# Side-chain swaps in a nanobody against the resolvase RusA

The target is RusA, a prophage-encoded Holliday junction resolvase from bacteria.

Target sequence: MNEVKIIIFDIPPSNNKYMGNSHSFHEYRVEKQKWEWLVRSAIKKRPNRPFKKAEVIIEYFFGDRKRRDPDNYSGKFLLDGLTKCGILEDDSFENIQLNLKGNYDKKNPRTEITVKEVN

Starting nanobody, numbered sequentially along the chain: DVQLVESGGGLVQPGGSLRLSCAASGFTSSLNIQGWFRQAPGKEREFIGAIVLSIGKAYYAVSEKGRFTISRDNSKNTLYLQMNSLRPEDTAVYYCAATWVYIISNNPGLWDYWGQGTLVTVSS

Here is the predicted structure of the unmutated complex.
Amino acid sequence: MNEVKIIIFDIPPSNNKYMGNSHSFHEYRVEKQKWEWLVRSAIKKRPNRPFKKAEVIIEYFFGDRKRRDPDNYSGKFLLDGLTKCGILEDDSFENIQLNLKGNYDKKNPRTEITVKEVN
Amino acid sequence: DVQLVESGGGLVQPGGSLRLSCAASGFTSSLNIQGWFRQAPGKEREFIGAIVLSIGKAYYAVSEKGRFTISRDNSKNTLYLQMNSLRPEDTAVYYCAATWVYIISNNPGLWDYWGQGTLVTVSS
Repeated sequence: MNEVKIIIFDIPPSNNKYMGNSHSFHEYRVEKQKWEWLVRSAIKKRPNRPFKKAEVIIEYFFGDRKRRDPDNYSGKFLLDGLTKCGILEDDSFENIQLNLKGNYDKKNPRTEITVKEVN
Repeated sequence: DVQLVESGGGLVQPGGSLRLSCAASGFTSSLNIQGWFRQAPGKEREFIGAIVLSIGKAYYAVSEKGRFTISRDNSKNTLYLQMNSLRPEDTAVYYCAATWVYIISNNPGLWDYWGQGTLVTVSS
């Protein structure tokens, strides 16, 4: 059973940052490209083939204890990055089961992504 | 280049304990993750666990049930595997591995550097 864990020493912004304001599509695209680069640079070697079916666990370690709701940290940029880097075949409901976890680590704020092949 | 040398293997009785060491040398500043694998006779290499050097946090295989502890002495560039409550099923060649990326995987092909291995035999 193939498994990879990726550690990125950053946390994506809340989905709220790009909702209901006059921000440009440019800012969204820049952040998406940043996170694609962060996922790609964490992965030098990848499995020979993408995982067709996977459990994806995203665990955020926030640097403070401010309230955060899971639906604002859905992992969209991370899932897009995993797909474009060739770890996932696709990030649809037919391909993945997604689990979101929040934690606290003031010293080492980060995102841990576990991709566990199933079937 | 990076070299990894395991030591501390040997014969131990069931229920006993053993501490393995992995000394790293060469361009070790490029390493971000070190870990342990083992290979029992006739089996594939099995991931035990790994430590992320920058934060000092250890991550263990899901199958690992708390008998093994990974630690590191930064001043000696040495990784340790403390094995307790050893069983005959723990008999294997134990390998130290390292990578310069921030990926932990049970796939041996995703690791950049390997030691020669050290044999642990658990038998009365």

All structures and outcomes here are computed, so each verdict reflects a prediction and not a laboratory measurement.

## The CDR3 loop

The first mutant changes binder isoleucine 103 to leucine and is predicted to weaken binding greatly. In the starting design, which serves as the parent, Ile103 rests against target Ala42 and Ile43. With leucine, the nanobody cannot be placed reliably on RusA. The two side chains differ only in branching, which suggests a sensitivity to shape in this parent.

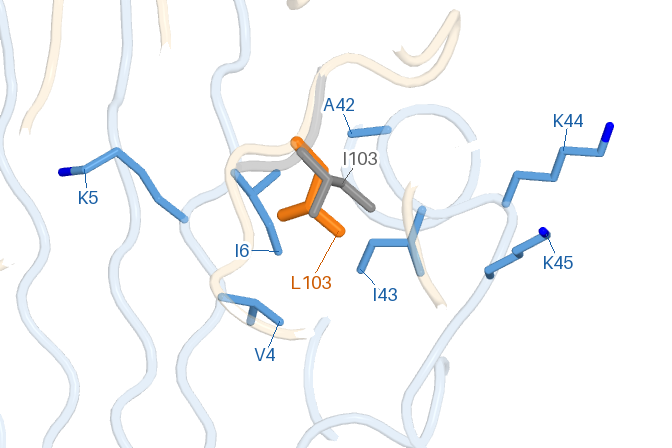
Isoleucine 103 to leucine is overlaid on the parent's pose, with the old side chain gray, the new one orange and target residues, including Ala42 and Ile43, blue. Each close-up shows one of several predicted models, with close polar atoms joined by dashes; a bond that most other predictions lack is treated as absent in the text.

Swapping asparagine 106 to arginine is computed to be highly unfavorable. Asn106 hydrogen bonds to the backbone of target Met1 and Glu3, whereas the mutant has no dependable bound arrangement. Arginine may be too long to meet the same backbone groups.

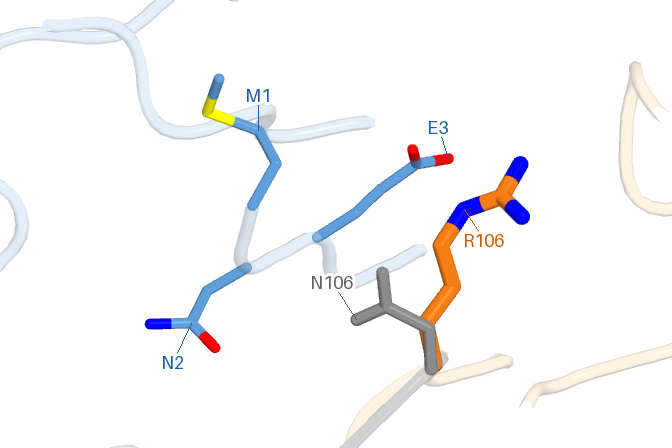
Asparagine 106 to arginine is overlaid on the parent's pose beside target Met1, Asn2 and Glu3.

With tryptophan 111 to tyrosine, predicted affinity decreases sharply. Trp111 only grazes target Lys45, yet the modelled complex becomes uncertain without it. So slight a contact does not explain the loss, and the larger ring may instead support CDR3 itself.

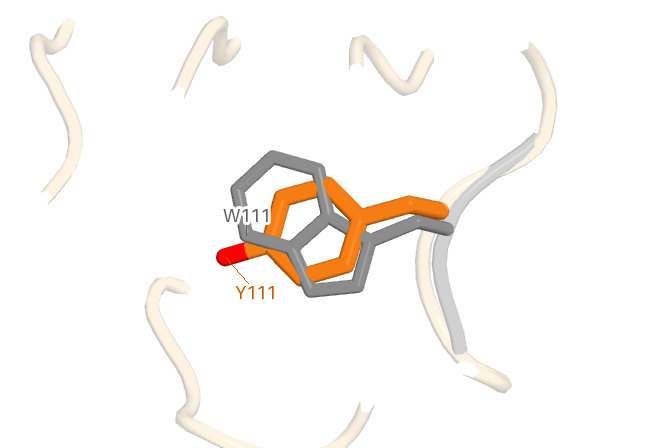
Tryptophan 111 to tyrosine is shown on the parent's pose, with no target residue close enough to draw.

The mutant carrying tyrosine 102 to asparagine is expected to be a much weaker binder. Tyr102 forms a backbone-to-backbone hydrogen bond with target Ile7 and lies against Ile7 and Phe9. Asparagine yields no reliable placement, plausibly because a small polar group covers this hydrophobic patch poorly.

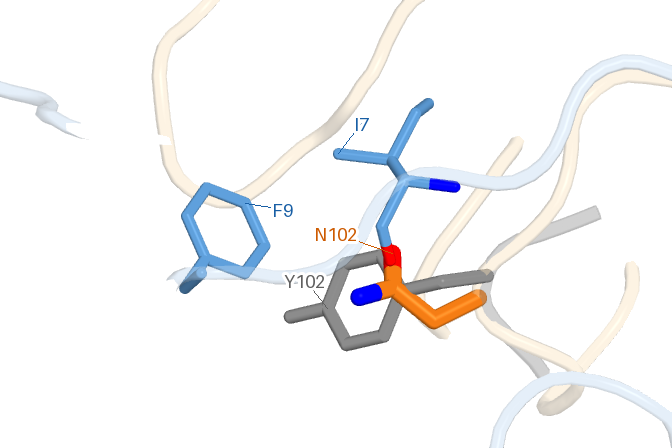
Tyrosine 102 to asparagine is shown on the parent's pose with target Ile7 and Phe9.

Changing tyrosine 102 to isoleucine is also predicted to be strongly deleterious. The contacts with target Ile7 and Phe9 give way to an uncertain complex, so hydrophobicity alone appears insufficient. Isoleucine branches next to the backbone and may present its bulk in the wrong place.

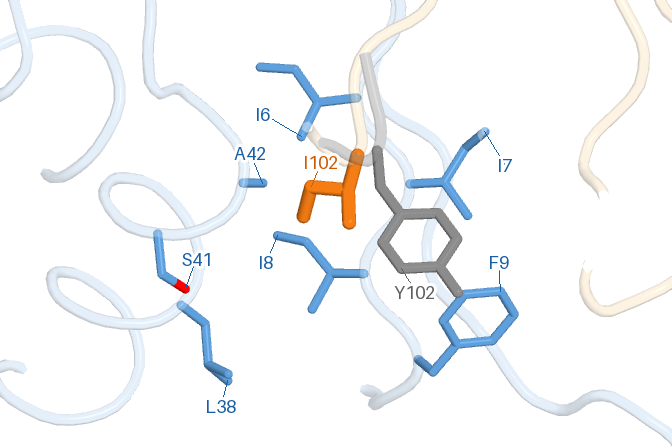
Tyrosine 102 to isoleucine is overlaid on the parent's pose among target residues including Ile7, Phe9 and Leu38.

The swap of threonine 99 to asparagine is predicted to strengthen binding. Neither residue keeps a steady contact with RusA, so the gain has no direct explanation, although an effect on the conformation of CDR3 is possible. This mutant becomes the parent.

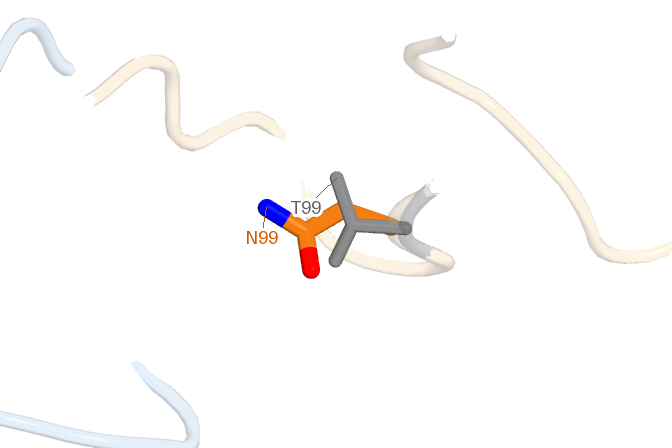
Threonine 99 to asparagine is shown with no target residue near enough to include.

Combining tryptophan 100 to arginine with asparagine 106 to arginine greatly decreases predicted affinity. In the parent, Trp100 leans on target Lys44, while Asn106 touches target Glu3 and bonds to the backbone of Met1 and Glu3. The double mutant cannot be positioned with confidence. Arg100 might repel Lys44, but Arg106 is already unfavorable alone in the starting design and could account for the loss.

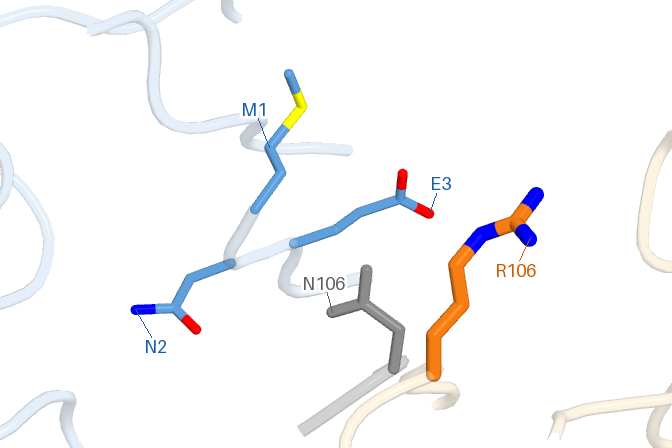
Asparagine 106 to arginine, one swap of the pair, is shown with target Met1, Asn2 and Glu3.

Changing valine 101 to glutamine is computed to be very unfavorable. Val101 sits against target Lys44, and no trustworthy complex emerges with glutamine. A compact nonpolar group probably suits the hydrocarbon stem of that lysine better than a longer, flexible amide.

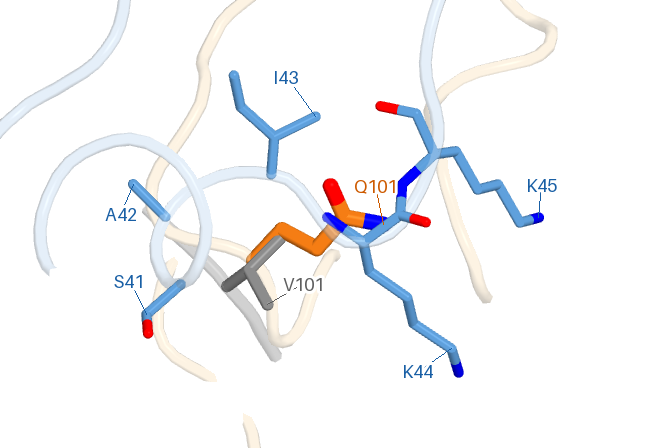
Valine 101 to glutamine is overlaid on the parent's pose beside target Ser41 through Lys45.

## The target's strands and the binder loops around them

In CDR2, tyrosine 59 to glutamine is predicted to weaken binding substantially. Tyr59 lies across target strand residues Lys5, Ile7 and Glu112 and hydrogen bonds to Glu112, while the mutant's position is unresolved. Glutamine can also donate a hydrogen bond, but it presumably lacks the ring's broad, rigid packing surface.

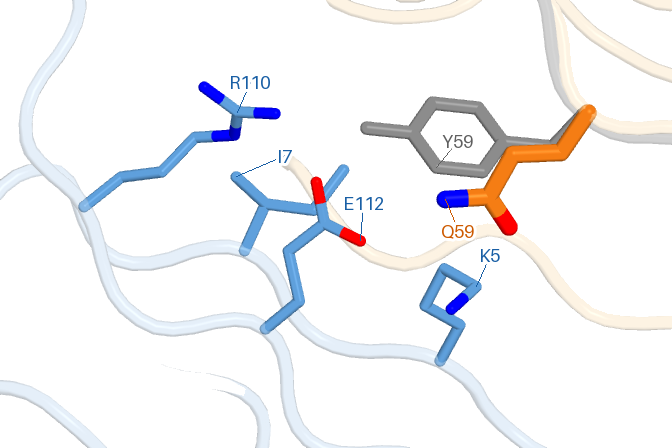
Tyrosine 59 to glutamine is shown on the parent's pose with target Lys5, Ile7, Arg110 and Glu112.

A mutant pairing tyrosine 102 to leucine with isoleucine 103 to valine is expected to be a far weaker binder. The parent residues cover target Ile7 and Phe9, and Ala42 and Ile43, respectively, but the mutant finds no convincing fit. Both swaps remove bulk, and this comparison cannot separate their effects.

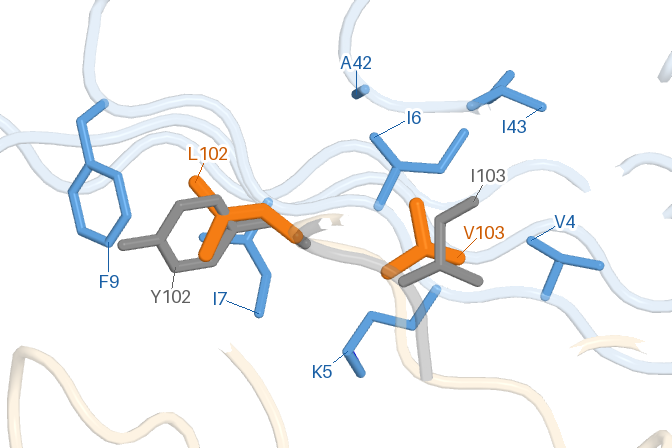
Tyrosine 102 to leucine and isoleucine 103 to valine are overlaid on the parent's pose near target Ile7, Phe9, Ala42 and Ile43.

When asparagine 32 to lysine in CDR1 accompanies isoleucine 103 to leucine, predicted affinity increases. Position 32 has no persistent target contact before or after. Position 103 shifts from target Ala42 and Ile43 to Val4, Ile6 and Ile43, so leucine reaches the hydrophobic side chains of the N-terminal strand.

The same leucine is strongly unfavorable in the starting design, so its effect appears to depend on Lys32, Asn99 or both. Neither new swap can take sole credit, and both pass into the parent alongside Asn99.

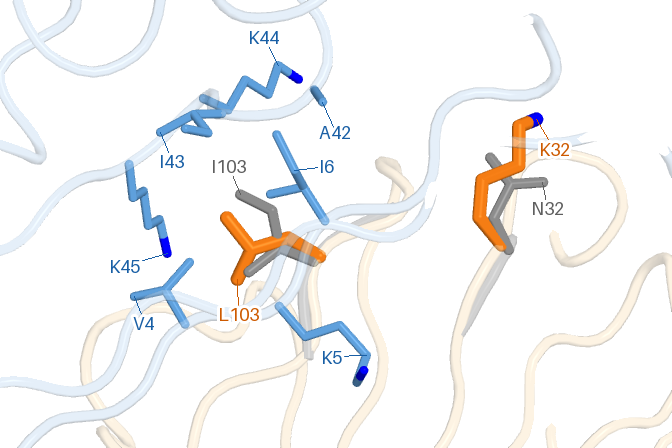
The mutant with isoleucine 103 to leucine and asparagine 32 to lysine is shown with target residues including Val4, Ile6 and Ile43.

Returning leucine 103 to isoleucine while changing asparagine 106 to arginine is predicted to be highly deleterious. In the parent, Leu103 meets target Val4, Ile6 and Ile43, and Asn106 engages Met1 through Glu3. The mutant has no well-defined placement. Because every mutant containing Arg106 fares poorly, this result does not establish the worth of leucine alone.

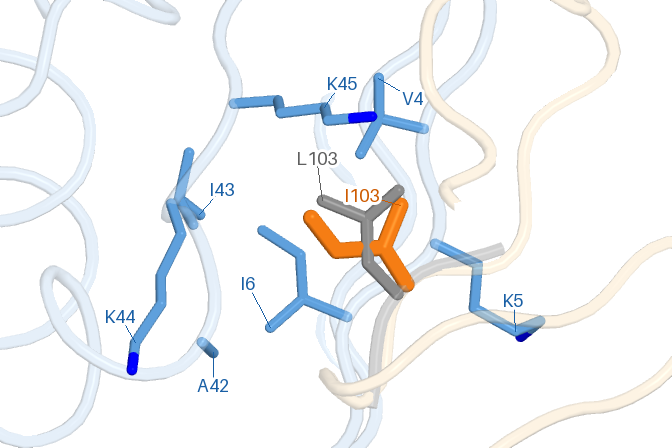
Leucine 103 to isoleucine, one swap of the pair, is shown near target Val4, Ile6, Ala42 and Ile43.

The CDR2 swap of serine 54 to valine sharply decreases predicted affinity. Ser54 only brushes target Phe9, and valine leaves the binding mode in doubt. The contact says little about the cause, though a branched side chain could crowd or distort the loop.

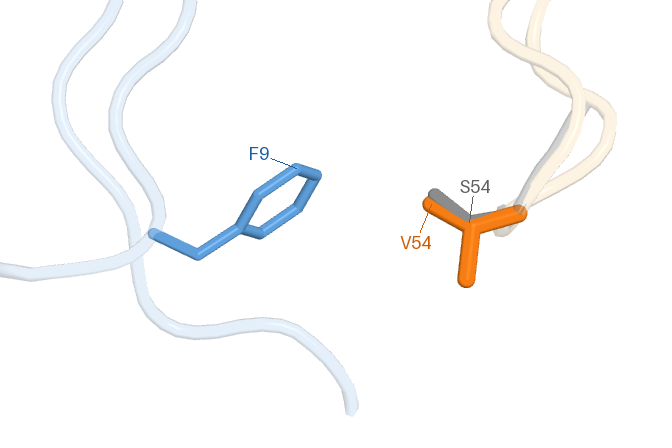
Serine 54 to valine is overlaid on the parent's pose next to target Phe9.

## CDR3 between the N-terminal strand and the Lys44 loop

Trimming serine 105 to alanine is computed to be strongly unfavorable. Ser105 hydrogen bonds to the backbone of target Glu3 and nestles against Val4, whereas Ala105 makes only a glancing contact with target Ser41. Binder Tyr59 also loses its packing with target Ile7, as does binder Leu103 with target Ile43. The serine hydroxyl therefore seems to help align the wider interface.

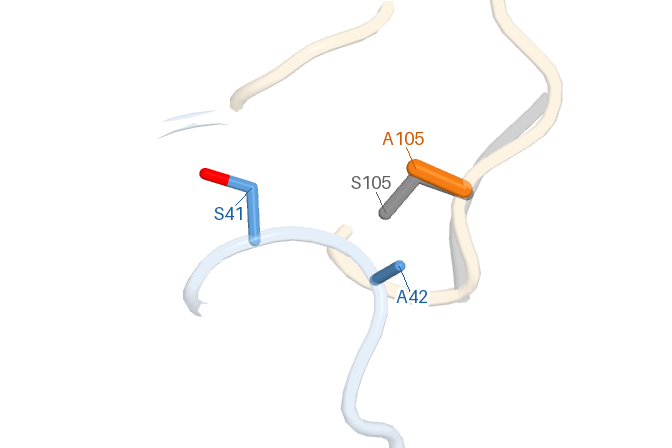
Serine 105 to alanine is shown near target Ser41 and Ala42, with the parent laid onto the mutant's pose.

The swap of tyrosine 102 to glutamine is predicted to weaken binding severely. Tyr102 still pairs with the backbone of target Ile7 and covers Ile7 and Phe9, but the mutant cannot be reliably placed. Glutamine is longer than asparagine and fares poorly too, which suggests that a polar amide is ill suited to this patch.

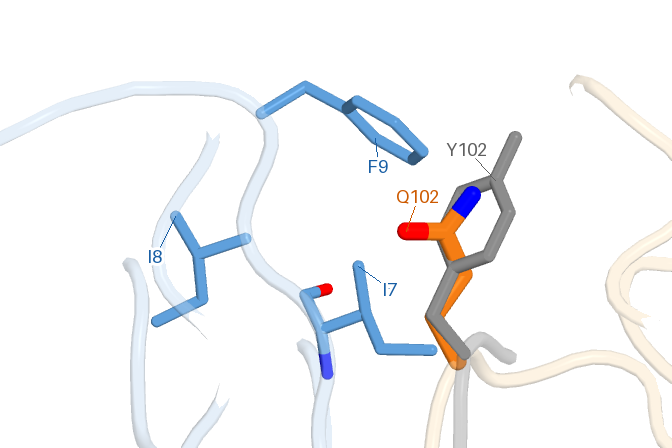
Tyrosine 102 to glutamine is overlaid on the parent's pose with target Ile7, Ile8 and Phe9.

The mutant with tryptophan 100 to threonine is expected to be a stronger binder. Trp100 makes only marginal contact with target Lys44 in this parent, whereas Thr100 hydrogen bonds to it. Binder Asp112 also gains a salt bridge with Lys44. Removing the bulky ring plausibly lets the lysine's charged tip reach both polar partners, and Thr100 is carried forward.

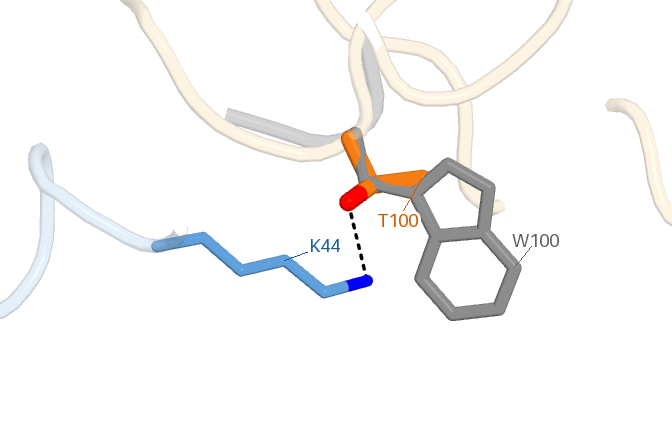
Tryptophan 100 to threonine is shown beside target Lys44.

With serine 105 to histidine, predicted affinity decreases steeply. Serine's hydrogen bond to target Glu3 and its contact with Val4 give way to an uncertain complex. Taken with the alanine mutant, this suggests that the position needs both small size and a hydrogen-bonding group.

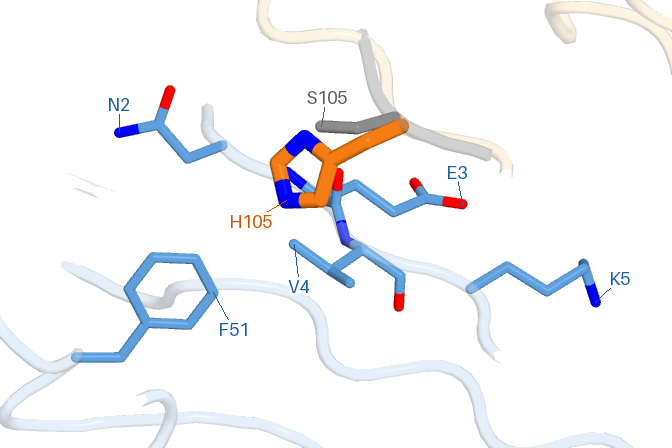
Serine 105 to histidine is shown on the parent's pose with target Asn2 through Lys5 and Phe51.

Changing tyrosine 102 to leucine alone is predicted to be neutral, and the parent keeps its tyrosine. Leu102 preserves the backbone hydrogen bond with target Ile7 and the packing against Ile7 and Phe9, so an aromatic ring appears dispensable here. Like tyrosine and unlike isoleucine, leucine offers nonpolar bulk without branching next to the backbone. The result casts suspicion on Val103 in the earlier double mutant, although the differing parents make both comparisons tentative.

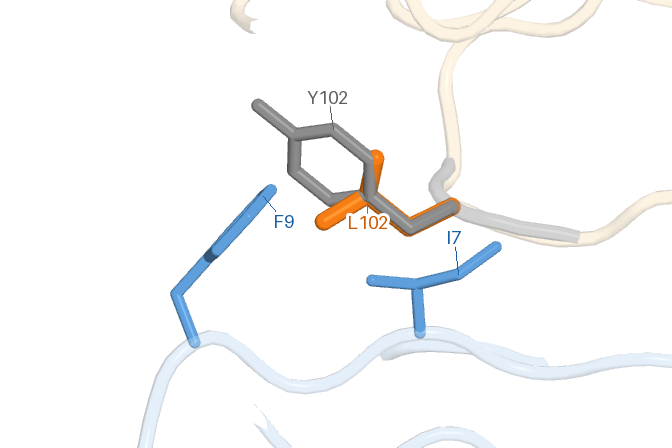
Tyrosine 102 to leucine is shown with target Ile7 and Phe9.

## The interface as a whole

The best-ranked design combines asparagine 32 to lysine, threonine 99 to asparagine, tryptophan 100 to threonine and isoleucine 103 to leucine. It is expected to be a much stronger binder than the starting nanobody, and its interface is modelled with confidence.

Its sequence is: DVQLVESGGGLVQPGGSLRLSCAASGFTSSLKIQGWFRQAPGKEREFIGAIVLSIGKAYYAVSEKGRFTISRDNSKNTLYLQMNSLRPEDTAVYYCAANTVYLISNNPGLWDYWGQGTLVTVSS

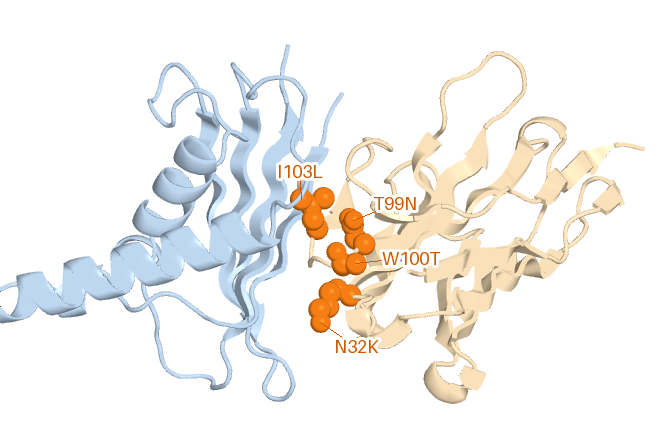
The whole final complex is shown with RusA pale blue, the nanobody pale orange and the side chains that differ from the start as orange spheres.

The predictions favor a CDR3 that runs along the N-terminal strand of RusA, with binder positions 102 and 104 bonding backbone to backbone with target Ile7 and Lys5. Position 102 suits tyrosine or leucine against target Ile7 and Phe9. Position 103 suits a hydrophobic residue near target Ile43, with leucine favored only in the company of Lys32 and Asn99. Ser105 and Asn106 supply short polar groups for the exposed backbone at the target's N terminus.

At the target's basic loop, the favored binder residues are a small hydrogen-bonding Thr100, a compact nonpolar Val101 and an acidic Asp112 that pairs with target Lys44 and Lys45. In CDR2, Tyr59 provides both a packing surface and a hydrogen bond to target Glu112. Binder Ile55, Lys57 and Leu110 add further contacts, although, like Ile104 and Asp112, they are not tested by any swap.

The predictions disfavor amides or isoleucine at binder position 102, alanine or histidine at 105, arginine at 106 and glutamine at 59 or 101. They also favor keeping Ser54 and Trp111, whose light contact with the target does not make them safe to replace.